# Substitutions in a nanobody designed against a core-binding domain

The target is a core-binding (CB) domain-containing protein from Peptococcaceae.

Target sequence: MRASYKKYPEMLVNQLLDQLSDIARQSRAGWVKTRRVRYHQVKPFIHFLGSRFRLKDIRDIQPMHVQAYIKYRLENEKVSDKTVFTDISTIRFWHRQIPMRRYLIPINKLLLGELLLNGQEFRQKW

Starting nanobody, numbered sequentially along the chain: QVQLQESGGGLVQAGGSLRLSCAASGSTSSFRLAGWYRQAPGKQREFVAISFGRIEFYAGSVKGRFTISRDNAKNTVYLQMNSLEPEDTAVYYCNVLGPRGNYWGQGTQVTVSA

The two are predicted to dock like this:
Amino acid sequence: MRASYKKYPEMLVNQLLDQLSDIARQSRAGWVKTRRVRYHQVKPFIHFLGSRFRLKDIRDIQPMHVQAYIKYRLENEKVSDKTVFTDISTIRFWHRQIPMRRYLIPINKLLLGELLLNGQEFRQKW
Amino acid sequence: QVQLQESGGGLVQAGGSLRLSCAASGSTSSFRLAGWYRQAPGKQREFVAISFGRIEFYAGSVKGRFTISRDNAKNTVYLQMNSLEPEDTAVYYCNVLGPRGNYWGQGTQVTVSA
Repeated sequence: MRASYKKYPEMLVNQLLDQLSDIARQSRAGWVKTRRVRYHQVKPFIHFLGSRFRLKDIRDIQPMHVQAYIKYRLENEKVSDKTVFTDISTIRFWHRQIPMRRYLIPINKLLLGELLLNGQEFRQKW
Repeated sequence: QVQLQESGGGLVQAGGSLRLSCAASGSTSSFRLAGWYRQAPGKQREFVAISFGRIEFYAGSVKGRFTISRDNAKNTVYLQMNSLEPEDTAVYYCNVLGPRGNYWGQGTQVTVSA
């Protein structure tokens, strides 16, 4: 109804988490212990989707969302490069289990090679 | 505030080599992601090479011919370009990502004649 109510990212995050929880409950990919760890590891990405992109449906996760998250993580000096690669792997683990997903996440070469092109000012001089 | 200065471009014959440099000034910390991109006349800017920690990624068209490298002590990123082809003709831009965001250079022209 009112546009100002779309500024409640907590509600969107909870929607996305509910959607992921449904997938996790039905998942048979890998070991149970591994799925639990990966579920907790992906939660910050889900929070990022709801708060920064106002995403409502995990089927709408796009390569640009993953790229934005990678940049966000790399801006934190306490996050190691290995952790960022684990973040990507964890995102892929859950994304491939989303039924009727609308987008594919390309391989790391393309994902990372295109990372800076789509969101950057080509004229930034300083 | 970080400023990037590219150098090393120029005119070279097919089969030749060039080494591009991208020196950062005003930086207070090392960069975690550095890359080279290029834009040929009439085309969109495209990925050439990216350095992410100890891992390097290359566009298929330059793999085996180009090498990205870094000198963290000098805050400088390099692109060694070997076996150059006329199709490599473009303005080459460096890009770096640090804690305060990412920065692009102004570009350096590389022209490869037949």

All structures and outcomes described here come from a predictive model rather than measurement, and real binding may differ.

## The CDR1 and CDR2 face

The first mutant has threonine in place of Ser29, a CDR1 residue that only grazes the target's Glu77. By the score it is level with the starting nanobody, which remains the working design. Threonine grazes Glu77 too, so its extra methyl group appears to matter little at this edge.

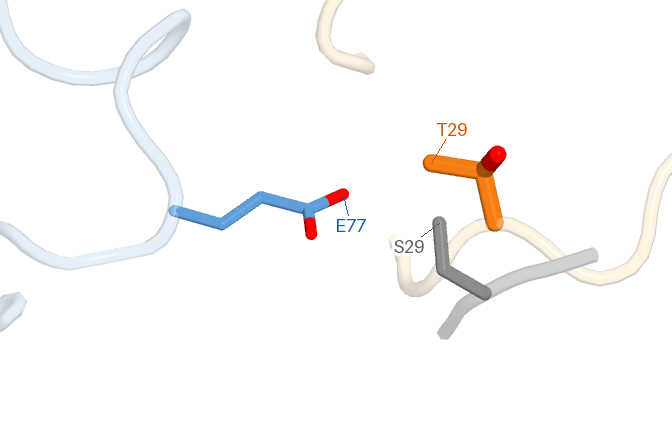
Threonine in place of Ser29 beside Glu77, with the old side chain gray, the new one orange and target residues blue. Dashes in these pictures mark polar contacts in a single prediction; some don't hold up in repeat predictions, and the text doesn't count them.

In CDR2, serine is tried in place of Ile50, which lies lightly against the target's Leu112. This mutant is far inferior by the score and is set aside. The model cannot place it reliably on the target. So slight a contact hardly explains the loss, though isoleucine may also support neighboring binder side chains.

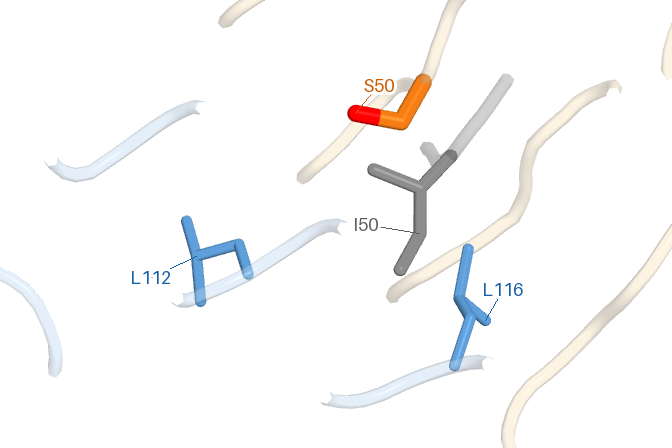
Serine in place of Ile50, with the target's Leu112 and Leu116.

Next comes tyrosine in place of Arg32. This CDR1 arginine hydrogen-bonds to the target backbone at Leu74, Asn76 and Val79, rests against Leu74 and forms a salt bridge with Asp81. The score falls steeply, and arginine is kept. No dependable complex emerges, probably because tyrosine has neither the positive charge nor the spread of hydrogen-bond donors that arginine offers.

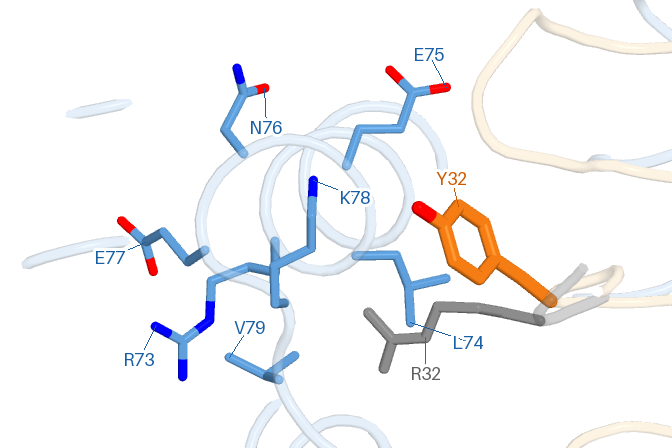
Tyrosine in place of Arg32, with the target segment from Arg73 to Val79.

Aspartate in place of Phe52 alters a CDR2 residue nestled among the target's Leu74, Asp81, Val84, Phe85 and Leu112. The result is much inferior to the working design. Its position on the target is uncertain, but burying a carboxylate among hydrophobic groups, next to another acid, would be expected to cost heavily.

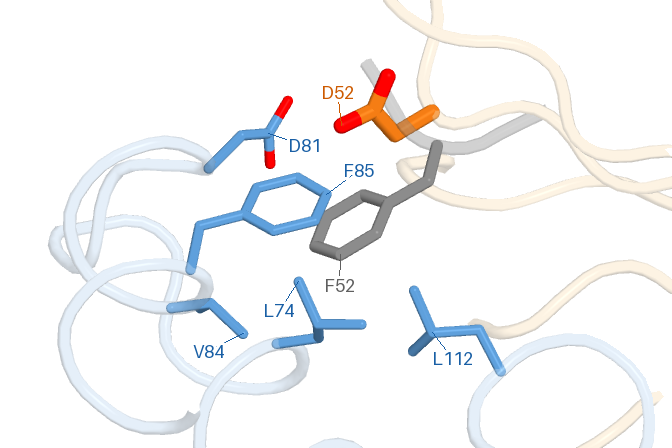
Aspartate in place of Phe52, overlaid on the earlier pose, with the target's Leu74, Asp81, Val84, Phe85 and Leu112.

Another mutant carries aspartate in place of Phe57, whose CDR2 ring lies across the target's Phe85, Asn108, Lys109 and Leu112. It too is inferior by a wide margin and is dropped. No trustworthy arrangement is predicted. Although Lys109 offers an opposite charge, this patch seems to need broad nonpolar cover.

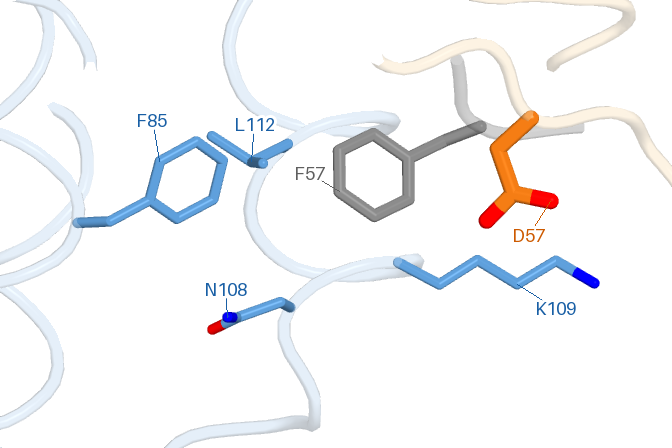
Aspartate in place of Phe57, with the target's Phe85, Asn108, Lys109 and Leu112.

Threonine in place of Leu33 is then paired with phenylalanine in place of Tyr103. The CDR1 leucine touches the target's Leu74 and Leu116, while the CDR3 tyrosine has no consistent contact. The score puts the pair far below the working design, and the model settles on no complex. Weakened hydrophobic packing at position 33 is a plausible cause, but the substitutions are not tested separately.

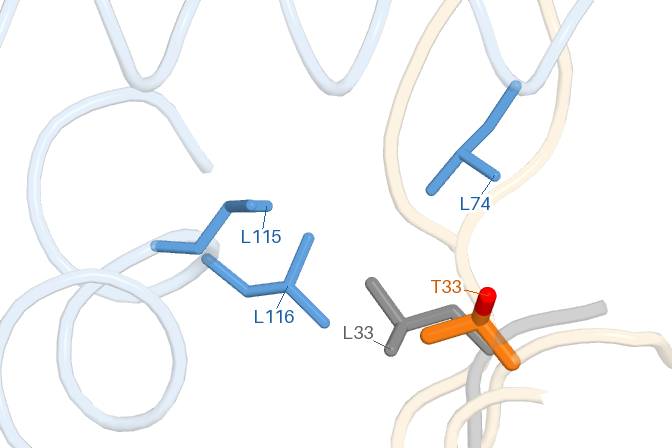
Threonine in place of Leu33, overlaid on the earlier pose, with the target's Leu74, Leu115 and Leu116.

## Around the target's Leu74, Asp81 and Phe85

Valine in place of Leu97 shortens a CDR3 side chain that meets the target's Lys71 and Leu74. The mutant is plainly inferior, so leucine stays. Valine keeps Leu74 and touches Leu116 but no longer reaches Lys71, suggesting that leucine's length and shape fit better.

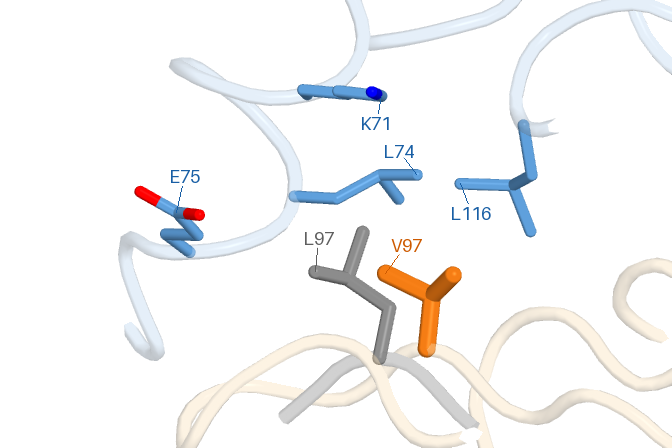
Valine in place of Leu97, with the target's Lys71, Leu74, Glu75 and Leu116.

In CDR2, lysine is introduced in place of Ile55, which leans on the target's Phe85. This mutant is superior by the score and becomes the working design. Lysine still lies against Phe85, and the binder's Leu97 now also reaches the target's Leu116. Lysine may cover the ring with its methylene groups while leaving its charge in water, although the contacts alone do not establish why it is favored.

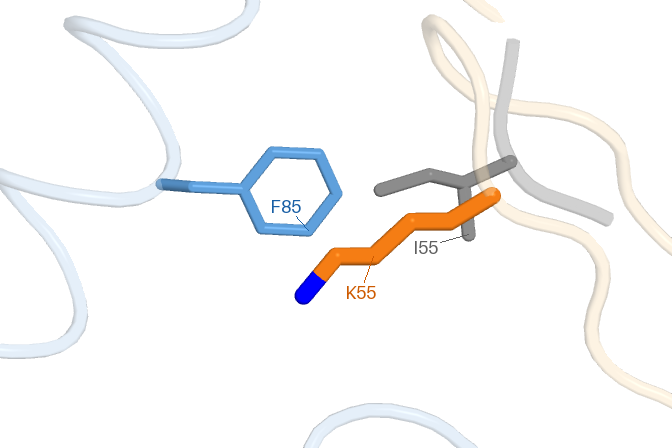
Lysine in place of Ile55, with the target's Phe85.

The next mutant combines leucine in place of Phe52 with glycine in place of Pro99. The phenylalanine occupies the target pocket between Leu74 and Phe85, and the CDR3 proline touches the target's Glu77. The pair proves superior, and both substitutions join Lys55 in the working design. Leucine retains the pocket contacts except Val84, while glycine merely brushes Glu75. An easier fit in the pocket or a more flexible CDR3 could be responsible, and neither substitution can be credited alone.

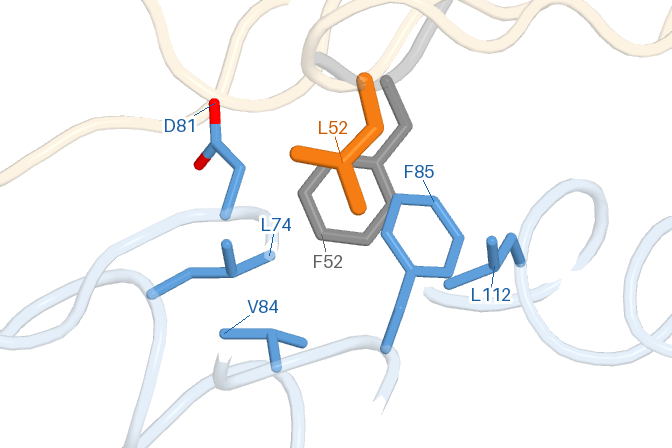
Leucine in place of Phe52, with the target's Leu74, Asp81, Val84, Phe85 and Leu112.

Leucine in place of Phe57 removes the ring spanning the target's Phe85, Asn108, Lys109 and Leu112. By the score this is far inferior, and phenylalanine is retained. Leucine reaches only Leu112. The binder's Leu52 exchanges Leu112 for Val84, its Phe47 leaves Lys109, and its Arg32 loses the hydrogen bond to Asn76. Hydrophobicity alone evidently falls short here, and the ring's breadth may steady the wider interface.

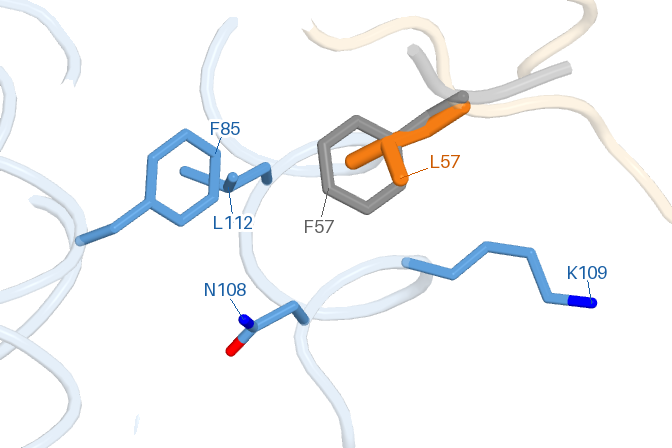
Leucine in place of Phe57, with the target's Phe85, Asn108, Lys109 and Leu112.

Aspartate in place of Gly53 adds a side chain where the CDR2 backbone hydrogen-bonds to the target's Asp81. The mutant is greatly inferior and is not adopted. The new carboxylate presses against Asp81. Although the binder's Arg54 gains a salt bridge to that residue, Arg32 loses its own, along with its packing on Leu74, and Leu52 parts from Asp81. Repulsion between the acids probably disturbs this cluster.

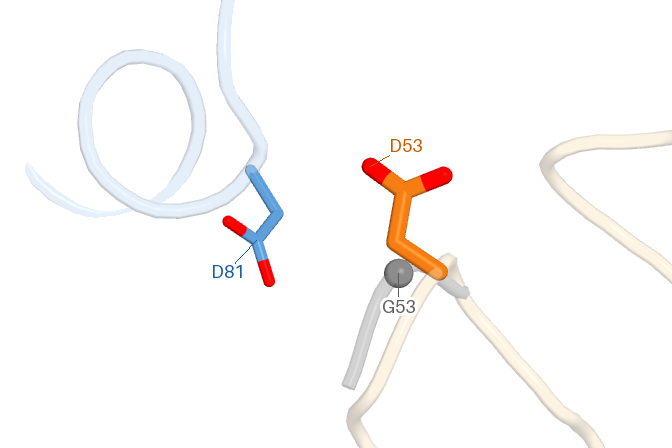
Aspartate in place of Gly53, with the old binder overlaid on the new pose and the target's Asp81.

Asparagine in place of Gly53 is then combined with leucine in place of Phe57, altering the neighbor of the target's Asp81 and the ring beside its Phe85. The combination is inferior and is discarded, though it fares less badly than Leu57 alone. Asparagine preserves the backbone bond to Asp81 and adds hydrogen bonds to that residue and the Val79 backbone. Leu57 again reaches only Leu112, while the binder's Leu52 and Trp104 lose Leu112 and Leu116, respectively. The neutral amide seems to offset part of the cost of removing the ring.

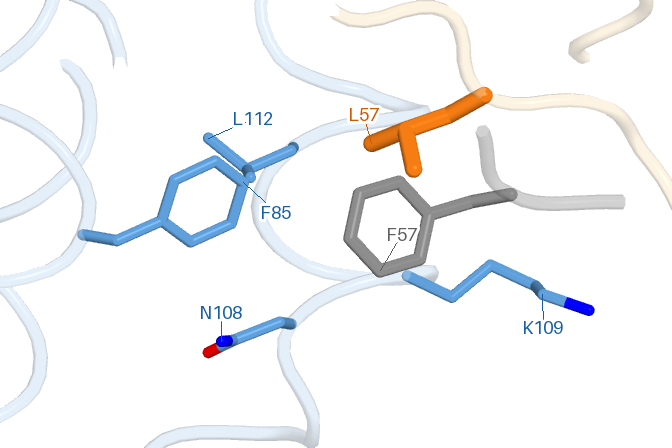
Leucine in place of Phe57 in the mutant that also carries Asn53, with the target's Phe85, Asn108, Lys109 and Leu112.

## The CDR3 edge

Alanine in place of Gly98 modifies a residue that skims the target's Leu74 and Glu75. The score is essentially unchanged, and glycine stays. Alanine makes no lasting contact. The binder's Arg100 gains Glu75 and its Asn102 hydrogen-bonds to the Leu116 backbone, but its Trp104 slips off Leu116, so gains and losses may cancel.

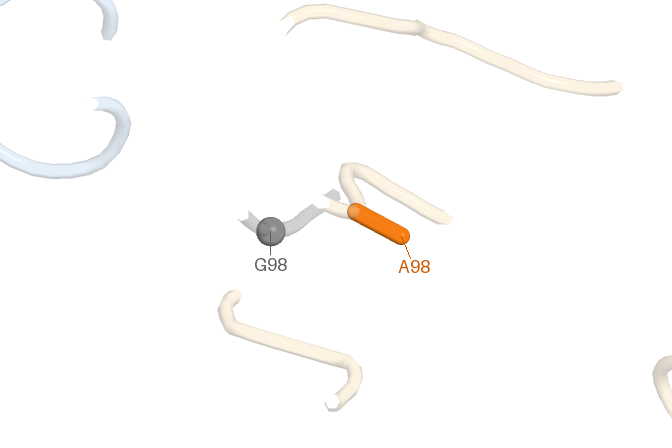
Alanine in place of Gly98, with no target residue near enough to be drawn.

Further along CDR3, aspartate is tried in place of Asn102, which rests on the target's Leu116. The two designs are comparable by the score, and the working design stands. Aspartate keeps that contact and adds a salt bridge to the target's Lys71. The ion pair may only just repay the cost of drawing both charges away from water.

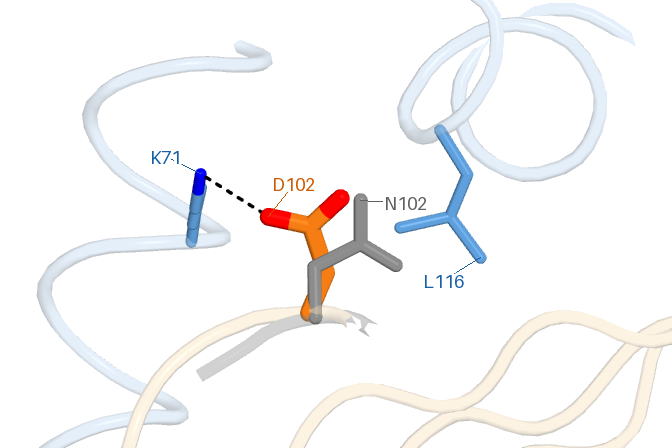
Aspartate in place of Asn102, with the target's Lys71 and Leu116.

## Positions across the three loops

One mutant has phenylalanine in place of Arg32 and threonine in place of Gly99. The arginine ties the target's Leu74 to Val79 segment to the binder and pairs with Asp81, whereas the glycine scarcely meets Glu75. The mutant is far inferior and is left behind. Both new side chains touch the target's Lys78, and phenylalanine still contacts Leu74, but the arginine's hydrogen bonds and salt bridge are gone. Their loss is the likelier cause, given the earlier result with tyrosine.

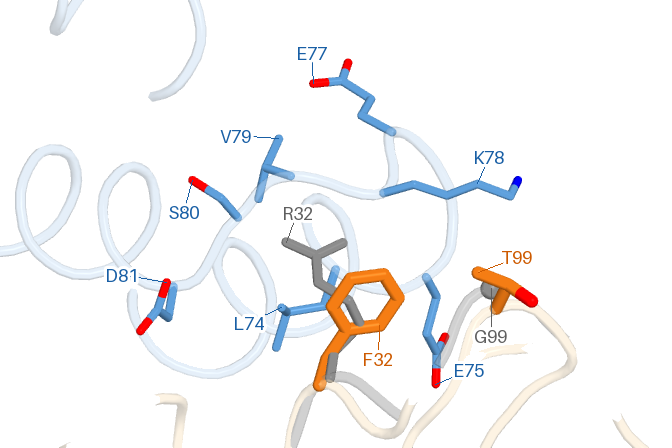
Phenylalanine in place of Arg32 and threonine in place of Gly99, with the target's Leu74, Glu75 and Glu77 to Asp81.

Threonine in place of Gly53, beside the target's Asp81, accompanies phenylalanine in place of Leu97, which contacts the target's Lys71, Leu74 and Leu116. The score marks this pair as inferior, so neither is kept. Threonine hydrogen-bonds to Asp81, though the backbone bond disappears. Phenylalanine extends to Glu75 while keeping leucine's partners, and the binder's Leu52 loses Leu112. Added bulk at either position may shift the fit despite the new contacts.

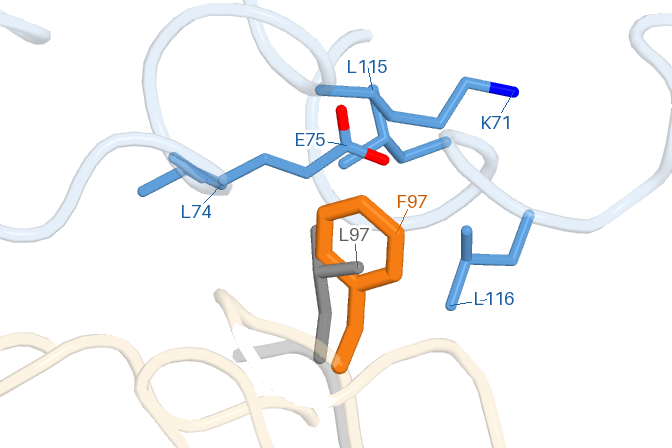
Phenylalanine in place of Leu97, with the target's Lys71, Leu74, Glu75, Leu115 and Leu116.

Phenylalanine in place of Leu52, within the target pocket lined by Leu74 and Leu112, is tested with threonine in place of Lys55, on the target's Phe85. This mutant is inferior by a large margin and is not pursued. Phenylalanine regains Val84 and threonine still touches Phe85, but the binder's Arg32 loses its bonds to Leu74 and Asn76 and its salt bridge with Asp81. That disruption may explain the decline. Phe52 coexists with those bonds in the starting nanobody, so the ring alone is an unlikely explanation.

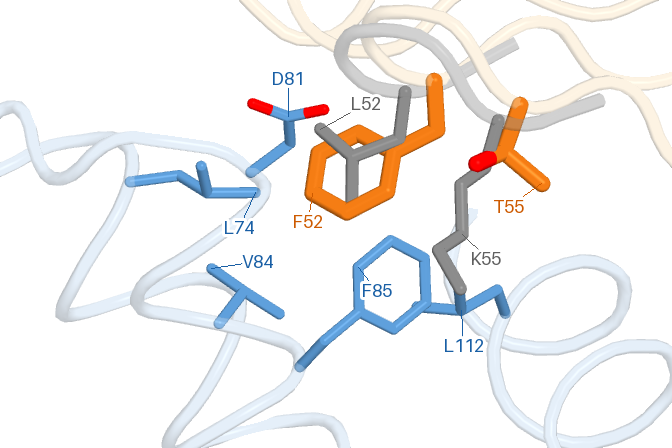
Phenylalanine in place of Leu52 and threonine in place of Lys55, with the target's Leu74, Asp81, Val84, Phe85 and Leu112.

Within CDR1, leucine in place of Phe31, which has no stable target contact, is paired with asparagine in place of Arg32, the partner of the target's Asp81 and nearby backbone. The result is inferior, and the working design is unchanged. Leu31 also stays clear of the target. Asparagine keeps the Leu74 packing and the Val79 hydrogen bond, but appears too short, and lacks the charge, to replace arginine fully. The binder's Tyr37 and Ile50 also lose Gly113, and its Leu52 moves from Leu112 to Val84.

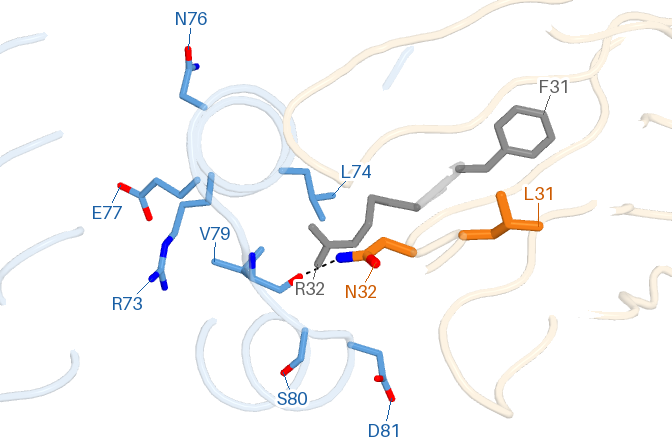
Asparagine in place of Arg32 and leucine in place of Phe31, with the target's Arg73, Leu74, Asn76, Glu77 and Val79 to Asp81.

Glutamine in place of Phe57 and aspartate in place of Leu97 alter the residues covering the target's Phe85 patch and its Leu74 and Leu116, respectively. By the score the mutant is far inferior, and it is dropped. The model finds no convincing placement, presumably because hydrophobic cover is removed at both sites, though their shares cannot be separated.

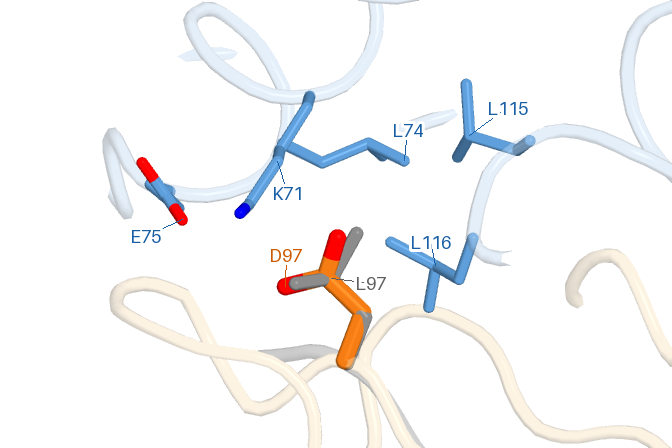
Aspartate in place of Leu97, overlaid on the earlier pose, with the target's Lys71, Leu74, Glu75, Leu115 and Leu116.

## The interface as a whole

The best design overall carries Leu52, Lys55 and Gly99. It is far superior to the starting nanobody by the score, and its interface is predicted with moderate confidence.

Final sequence: QVQLQESGGGLVQAGGSLRLSCAASGSTSSFRLAGWYRQAPGKQREFVAISLGRKEFYAGSVKGRFTISRDNAKNTVYLQMNSLEPEDTAVYYCNVLGGRGNYWGQGTQVTVSA

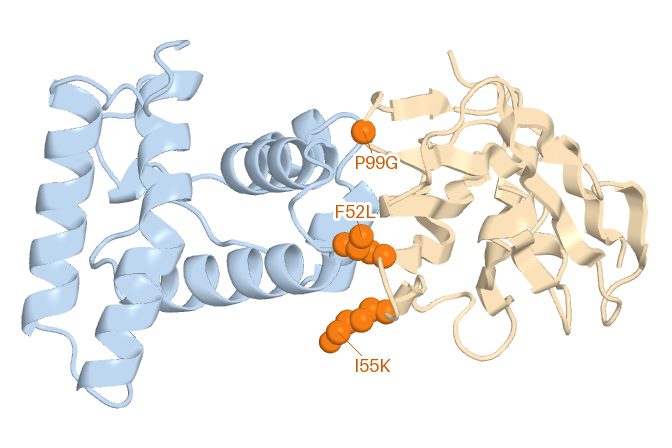
The final complex, with the target pale blue, the binder pale orange and side chains that differ from the start shown as orange spheres.

The predictions favor a binder with a polar anchor beside a hydrophobic surface. Arginine at binder position 32 supplies the anchor, pairing with the target's Asp81 and bonding to the backbone of Leu74, Asn76 and Val79. The surface needs a nonpolar residue at 52, a broad ring at 57 over the target's Phe85 and Leu112, and a leucine-sized side chain at 97. Ile50 and probably Leu33 are worth preserving, while the framework residues Tyr37, Arg45, Phe47 and Trp104 meet the target around Gly113, Leu116 and Leu117. Lysine is favored at 55, and Leu52 and Gly99 are supported as a pair.

Binder positions 29, 98 and 102 tolerate the small changes tried. Position 53 is well served by glycine, with asparagine a possibility seen only alongside Leu57. The predictions argue against acids at 52, 53 or 57, aromatic replacements for Arg32, and smaller side chains at 50, 57 or 97.